# Editing a nanobody against a Baekduia soli anti-sigma factor antagonist

The target was an anti-sigma factor antagonist from Baekduia soli: MPPVSRPPASEPFRIDARPRAGGATVLAVAGEVDLVSAPELAAAIAAAGGGPVVVDLSEVVFMDSSGLNVILQATRSARAEGWSFAVAPQLSEPVARLFELTAMDGYLPFDGRA

The starting binder was a nanobody of 117 residues: QVQLVESGGGLVQAGDSLRLSCAASGRTDDLQMTGWFRQAPGKERERVASILIILDSTDYADSVKGRFTISRDNAKRTLYLQMNTLKPEDTAVYYCAALNESLEWYWGQGTQVTVSS

The site was mostly helical. The nanobody's CDR2 lay against target L72, Q73, T75, R76 and R79 and, with CDR1, gathered around target M104 and Y107. CDR1 also reached target N69, while CDR3 covered target S65, L68, L101 and T102.

All structures and binding outcomes here were computed, and none was measured in an experiment. Numbering runs sequentially along each chain, without an antibody scheme. Each step edited the parent sequence, meaning the best nanobody up to that point.

## Step 1

The binder bearing Q to L at position 32 and S to E at position 57 was predicted to stick to the target far better than the parent sequence. In CDR1, Q32 had hydrogen-bonded to target N69, whereas leucine found no lasting partner. In CDR2, E57 kept serine's packing against target Y107 and added a salt bridge to target R79. Binder W105 also gained contact with target A103. The charge pair was an attractive explanation, but neither edit was tested alone. Both were carried forward.

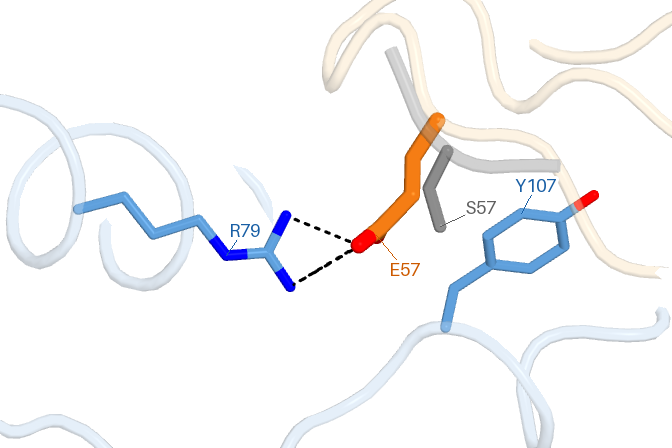
S to E at position 57, with the old side chain gray, the new one orange, and target R79 and Y107 blue. Throughout, dashed lines are the polar contacts of just the one model drawn; the description keeps to bonds found in a majority of the models.

## Step 2

After L to I at position 52 and L to D at position 99, the modelled interface was far less stable, and the edits were dropped. Binder L52 had rested against target M104 and Y107, and binder L99 against target T102. The variant could not be placed reliably. Burying a carboxylate may have been costly, as may moving the branch point at position 52.

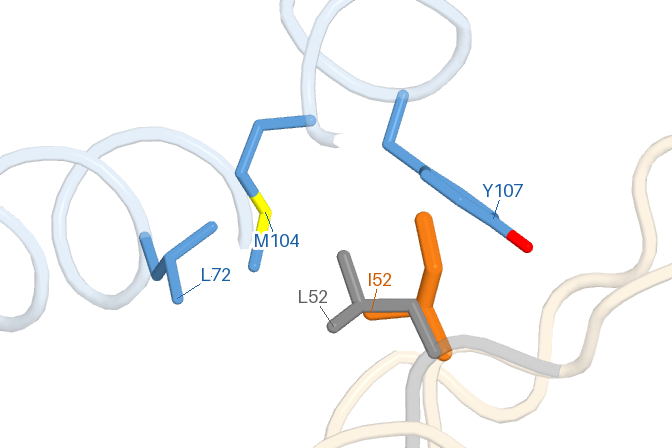
L to I at position 52, overlaid on the parent's pose beside target L72, M104 and Y107.

## Step 3

Given I to H at position 54 and D to G at position 59, predicted binding dropped sharply, so the parent sequence stayed. Binder I54 had touched target L72, Q73 and R76, and binder D59 target G106 and Y107. With no dependable pose, I could only infer that histidine was too polar or that glycine removed useful packing.

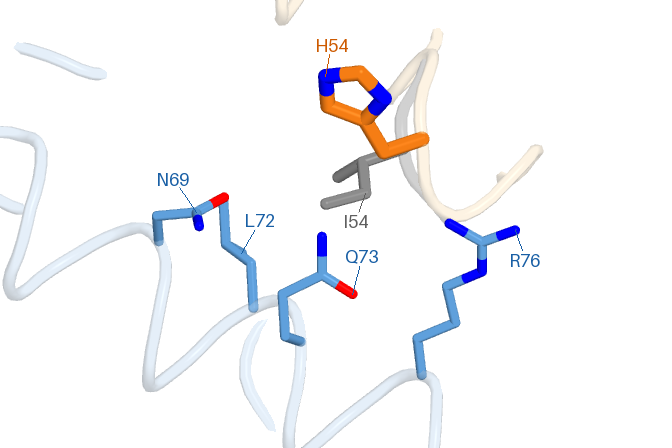
I to H at position 54, overlaid on the parent's pose near target L72, Q73 and R76.

## Step 4

M to L at position 33 with S to A at position 50 was flagged for a large fall in predicted affinity and set aside. Binder M33 had contacted target A103, M104 and Y107, while binder S50 hydrogen-bonded to that tyrosine. The variant's placement was uncertain, but losing the serine hydroxyl was a plausible cause.

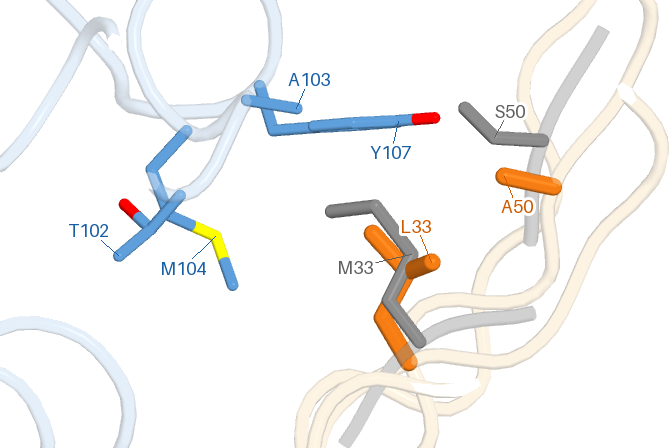
M to L at position 33 and S to A at position 50, with target T102, A103, M104 and Y107.

## Step 5

The binder bearing S to T at position 50, L to W at position 55 and D to N at position 59 was expected to engage the target less tightly than the parent sequence, and was not kept. Binder T50 preserved the hydrogen bonds to target Y107, and binder N59 added one to the backbone of target G106. Where L55 had met target T75 and R76, tryptophan met target L72, T75 and Y107.

Binder L52 and E57 gained backbone hydrogen bonds with target Y107, and binder L32 reached target M104. However, binder I54 lost target Q73, and binder W105 lost target A103. The bulky indole may have shifted the fit at a cost the added bonds did not repay.

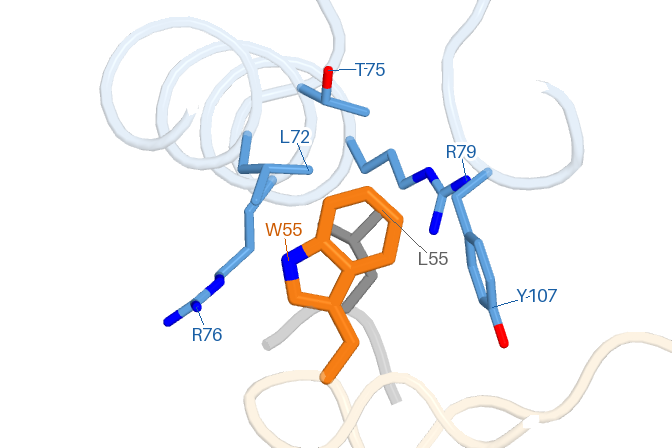
L to W at position 55, with target L72, T75, R76, R79 and Y107.

## Step 6

T to V at position 58 with D to I at position 59 was computed to be strongly affinity-reducing and was discarded. Binder T58 had only grazed target Y107, while binder D59 lay against target G106 and Y107. No clear pose emerged. Both edits removed polar groups, which this edge of the site may have preferred.

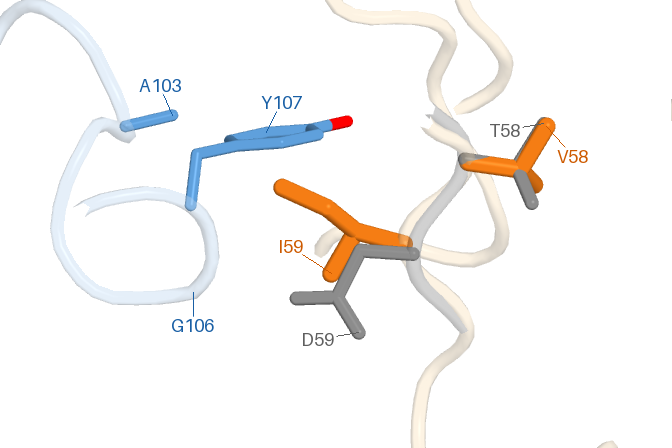
T to V at position 58 and D to I at position 59, overlaid on the parent's pose near target A103, G106 and Y107.

## Step 7

With I to V at position 51 and L to Y at position 55, the binder was predicted to stick far worse than the parent sequence, which was retained. Binder I51 had scarcely reached target Y107, and binder L55 had leaned on target T75 and R76. The new contacts were unresolved, though an aromatic ring at position 55 again accompanied a loss, perhaps through crowding.

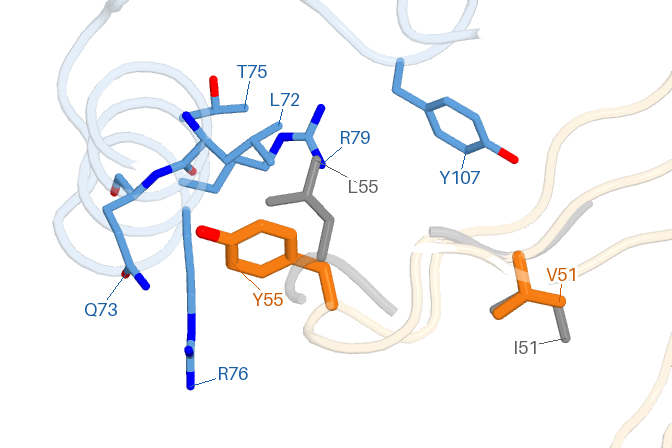
I to V at position 51 and L to Y at position 55, overlaid on the parent's pose near target T75, R76, R79 and Y107.

## Step 8

The modelled interface after I to L at position 54 and E to K at position 57 was far less stable, and neither edit survived. Binder I54 had fitted against target L72, Q73 and R76, and binder E57 had paired with target R79. There was no trustworthy pose, but lysine could have replaced that attraction with repulsion.

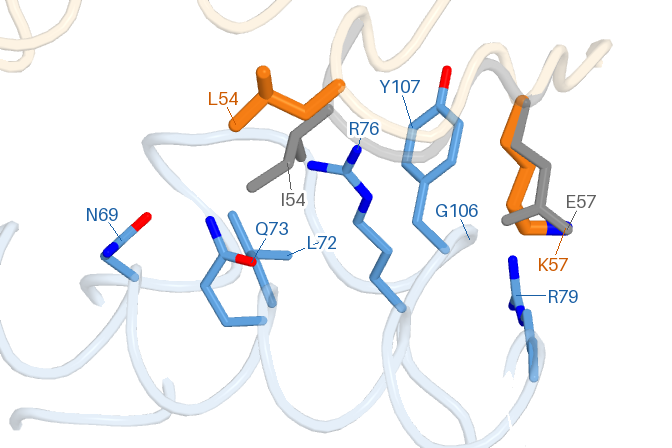
I to L at position 54 and E to K at position 57, overlaid on the parent's pose near target L72, Q73, R76, R79 and Y107.

## Step 9

Given T to L at position 34 and I to K at position 53, predicted binding rose, and both edits entered the parent sequence. Neither position held a steady contact with the target before or after. Elsewhere, binder L32 gained packing against target L72, and binder W105 lost target A103. Direct contacts did not explain the gain, which may have come from the way the loops settled.

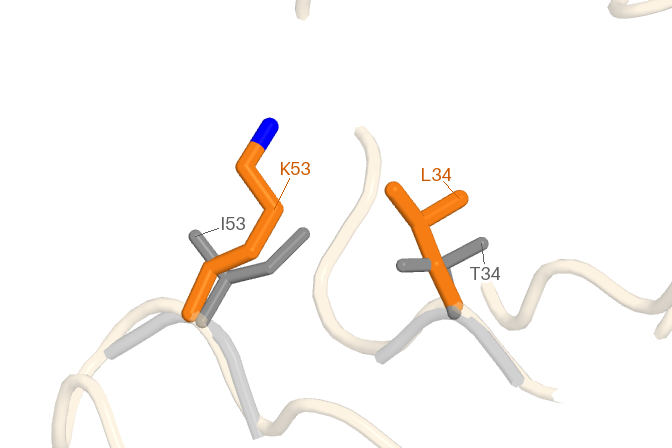
T to L at position 34 and I to K at position 53, with no target residue near enough to draw.

## Step 10

I to L at position 54 with L to Y at position 99 was flagged for much lower predicted affinity and rejected. In the updated parent, I54 touched target L72 and Q73, and L99 touched target T102. The variant had no reliable placement. Leucine at position 54 had now featured in two losses, hinting that shape mattered, although the larger tyrosine could equally have been responsible here.

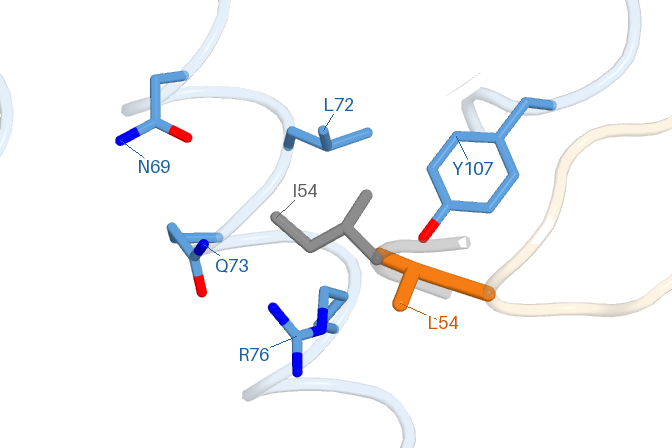
I to L at position 54, with target N69, L72, Q73, R76 and Y107.

## Step 11

The binder bearing E to N at position 57 and D to L at position 59 was expected to engage far less tightly, leaving the parent sequence unchanged. Both acidic residues had flanked target Y107, with binder E57 also bridging to target R79. Removing both charges may have hurt, but the pose was too uncertain to tell.

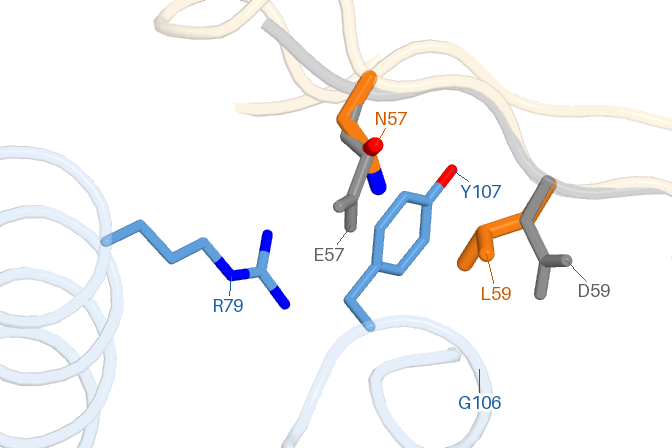
E to N at position 57 and D to L at position 59, overlaid on the parent's pose near target R79, G106 and Y107.

## Step 12

L to F at position 32 with L to Y at position 55 was computed to be strongly affinity-reducing and went no further. Binder L32 had nestled against target L72 and M104, and binder L55 against target T75 and R76. No convincing pose was found. Rigid rings may have fitted poorly in spaces that accommodated leucine.

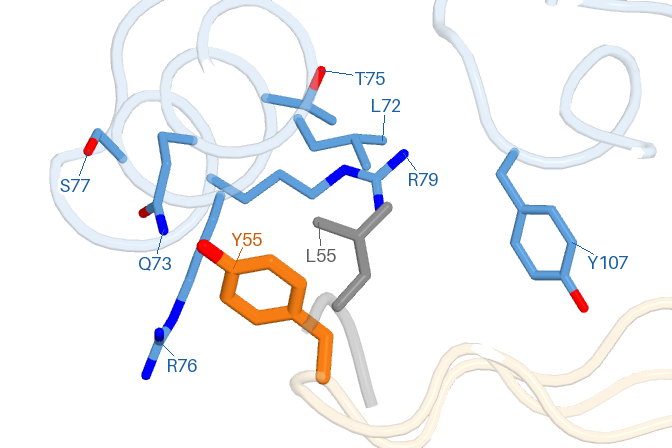
L to Y at position 55, overlaid on the parent's pose near target L72, T75, R76 and R79.

## Step 13

With L to R at position 52, I to V at position 54 and L to V at position 103, the binder was predicted to stick far worse, and the parent sequence stood. Binder L52 had contacted target M104 and Y107, binder I54 target L72 and Q73, and binder L103 target S65, L68 and T102. The variant could not be positioned with confidence. It plausibly put a charge into a hydrophobic patch while shortening two packing side chains.

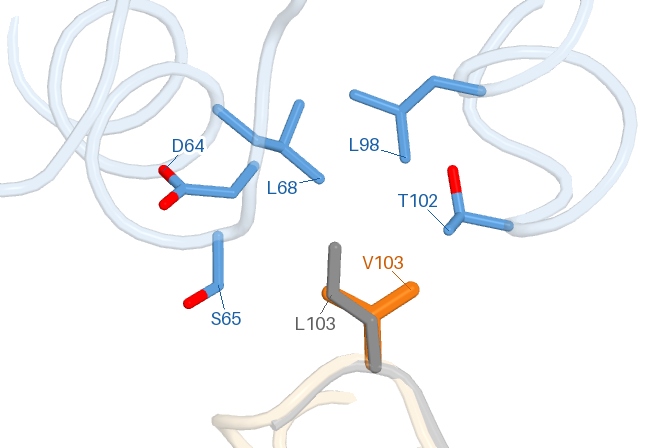
L to V at position 103, overlaid on the parent's pose near target S65, L68, L98 and T102.

## Step 14

After S to K at position 50, E to V at position 57 and D to N at position 59, the modelled interface was far less stable, and the edits were abandoned. All three original residues had touched target Y107. No firm pose resulted, but lysine probably could not fit where serine had hydrogen-bonded, and valine offered target R79 no polar partner.

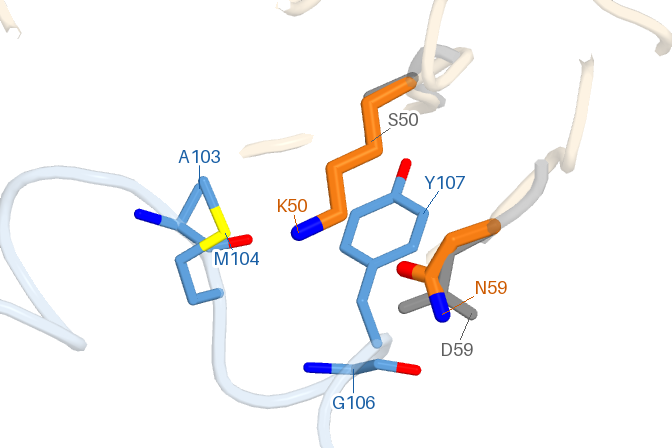
S to K at position 50 and D to N at position 59, overlaid on the parent's pose near target A103, M104, G106 and Y107.

## Step 15

Given M to L at position 33, T to S at position 58 and E to N at position 101, predicted binding rose, and all three edits were carried forward. Binder L33 kept target Y107 but gave up methionine's contacts with target A103 and M104. Binder positions 58 and 101 still only brushed target Y107 and S65, respectively, so the contacts left the gain unexplained. Leucine's acceptance here pointed suspicion in step 4 toward the alanine at position 50, although the background differed.

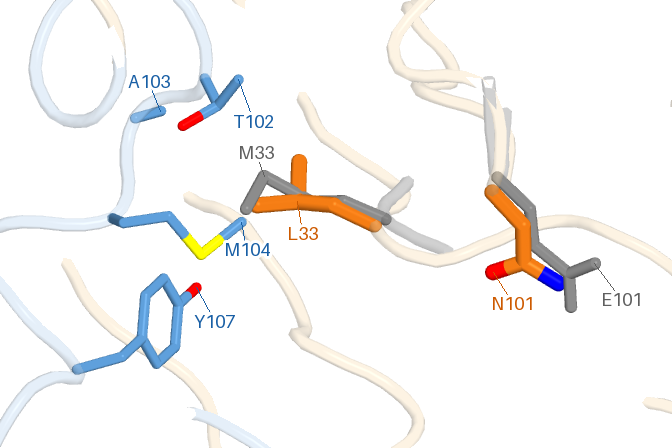
M to L at position 33 and E to N at position 101, with target T102, A103, M104 and Y107.

## Step 16

E to S at position 57 with S to T at position 102 registered as roughly flat in predicted affinity, so the parent sequence was kept. Binder S57 still lay against target Y107 and exchanged the salt bridge to target R79 for a hydrogen bond. Binder position 102 remained at the fringe of target S65. The salt bridge thus seemed dispensable here, a caution against crediting it with the gain in step 1.

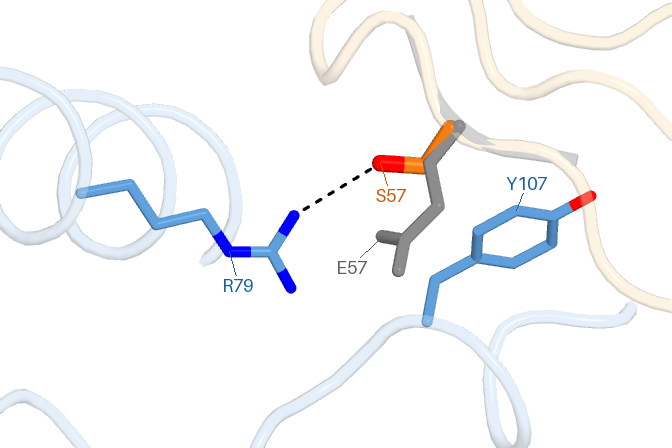
E to S at position 57, with target R79 and Y107.

## Step 17

The binder bearing I to Y at position 51, I to W at position 54 and E to T at position 57 was expected to engage far less tightly and was not adopted. Binder I51 had been peripheral, but binder I54 had sat on target L72 and Q73, and binder E57 on target R79 and Y107. The new arrangement was indeterminate; two large rings may have distorted CDR2.

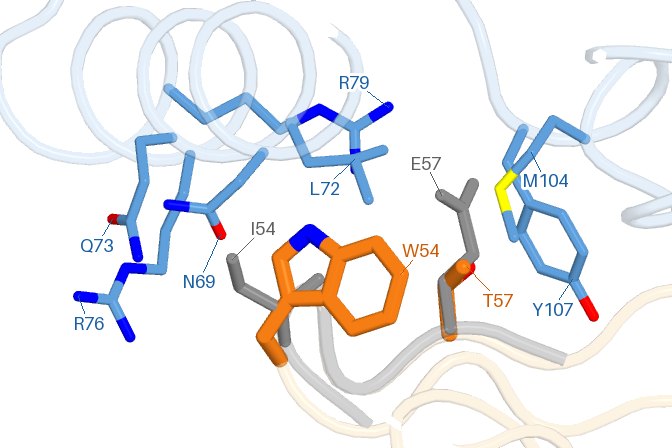
I to W at position 54 and E to T at position 57, overlaid on the parent's pose near target L72, Q73, R79 and Y107.

## Step 18

The combination of L to F at position 52, S to N at position 58 and D to F at position 59 was computed to be strongly affinity-reducing and was dropped. Binder L52 and D59 had both pressed against target Y107, which binder S58 hardly reached. Lacking a reliable pose, I suspected that the phenylalanines overcrowded that tyrosine.

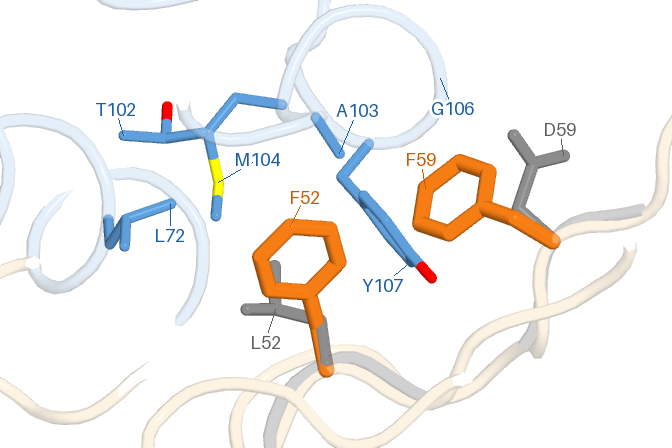
L to F at position 52 and D to F at position 59, overlaid on the parent's pose near target M104, G106 and Y107.

## What the predictions favored

The best design came from step 15 and was predicted to bind far better than the start: QVQLVESGGGLVQAGDSLRLSCAASGRTDDLLLLGWFRQAPGKERERVASILKILDESDYADSVKGRFTISRDNAKRTLYLQMNTLKPEDTAVYYCAALNNSLEWYWGQGTQVTVSS

It carried L32, L33, L34, K53, E57, S58 and N101 as its changes, and its interface was modelled with confidence.

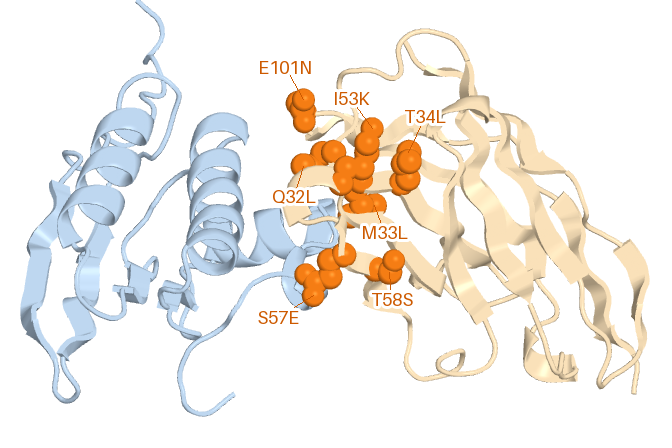
The whole final complex, with the target pale blue, the binder pale orange and side chains that differ from the start as orange spheres.

The predictions favored a binder that enclosed target Y107 with aliphatic side chains at positions 33 and 52, a small hydroxyl at 50 and aspartate at 59. Binder position 57 suited a polar partner for target R79, either glutamate or serine. Binder L32, I54 and L55 covered the target helix from L72 to R76. In CDR3, L99, L103 and W105 surrounded target T102, with the tryptophan hydrogen-bonding to the backbone of target L101.

The predictions disfavored variants with aromatic rings at binder positions 32, 52, 54, 55, 59 or 99, new charges at 50, 52 or 99, or lysine at 57. Every variant that replaced binder L52, I54, L55 or D59 fared worse, although edits always came in groups and individual blame remained an inference. Overall, they favored medium-sized aliphatic packing beside a few well-placed polar groups, with that CDR2 core left intact.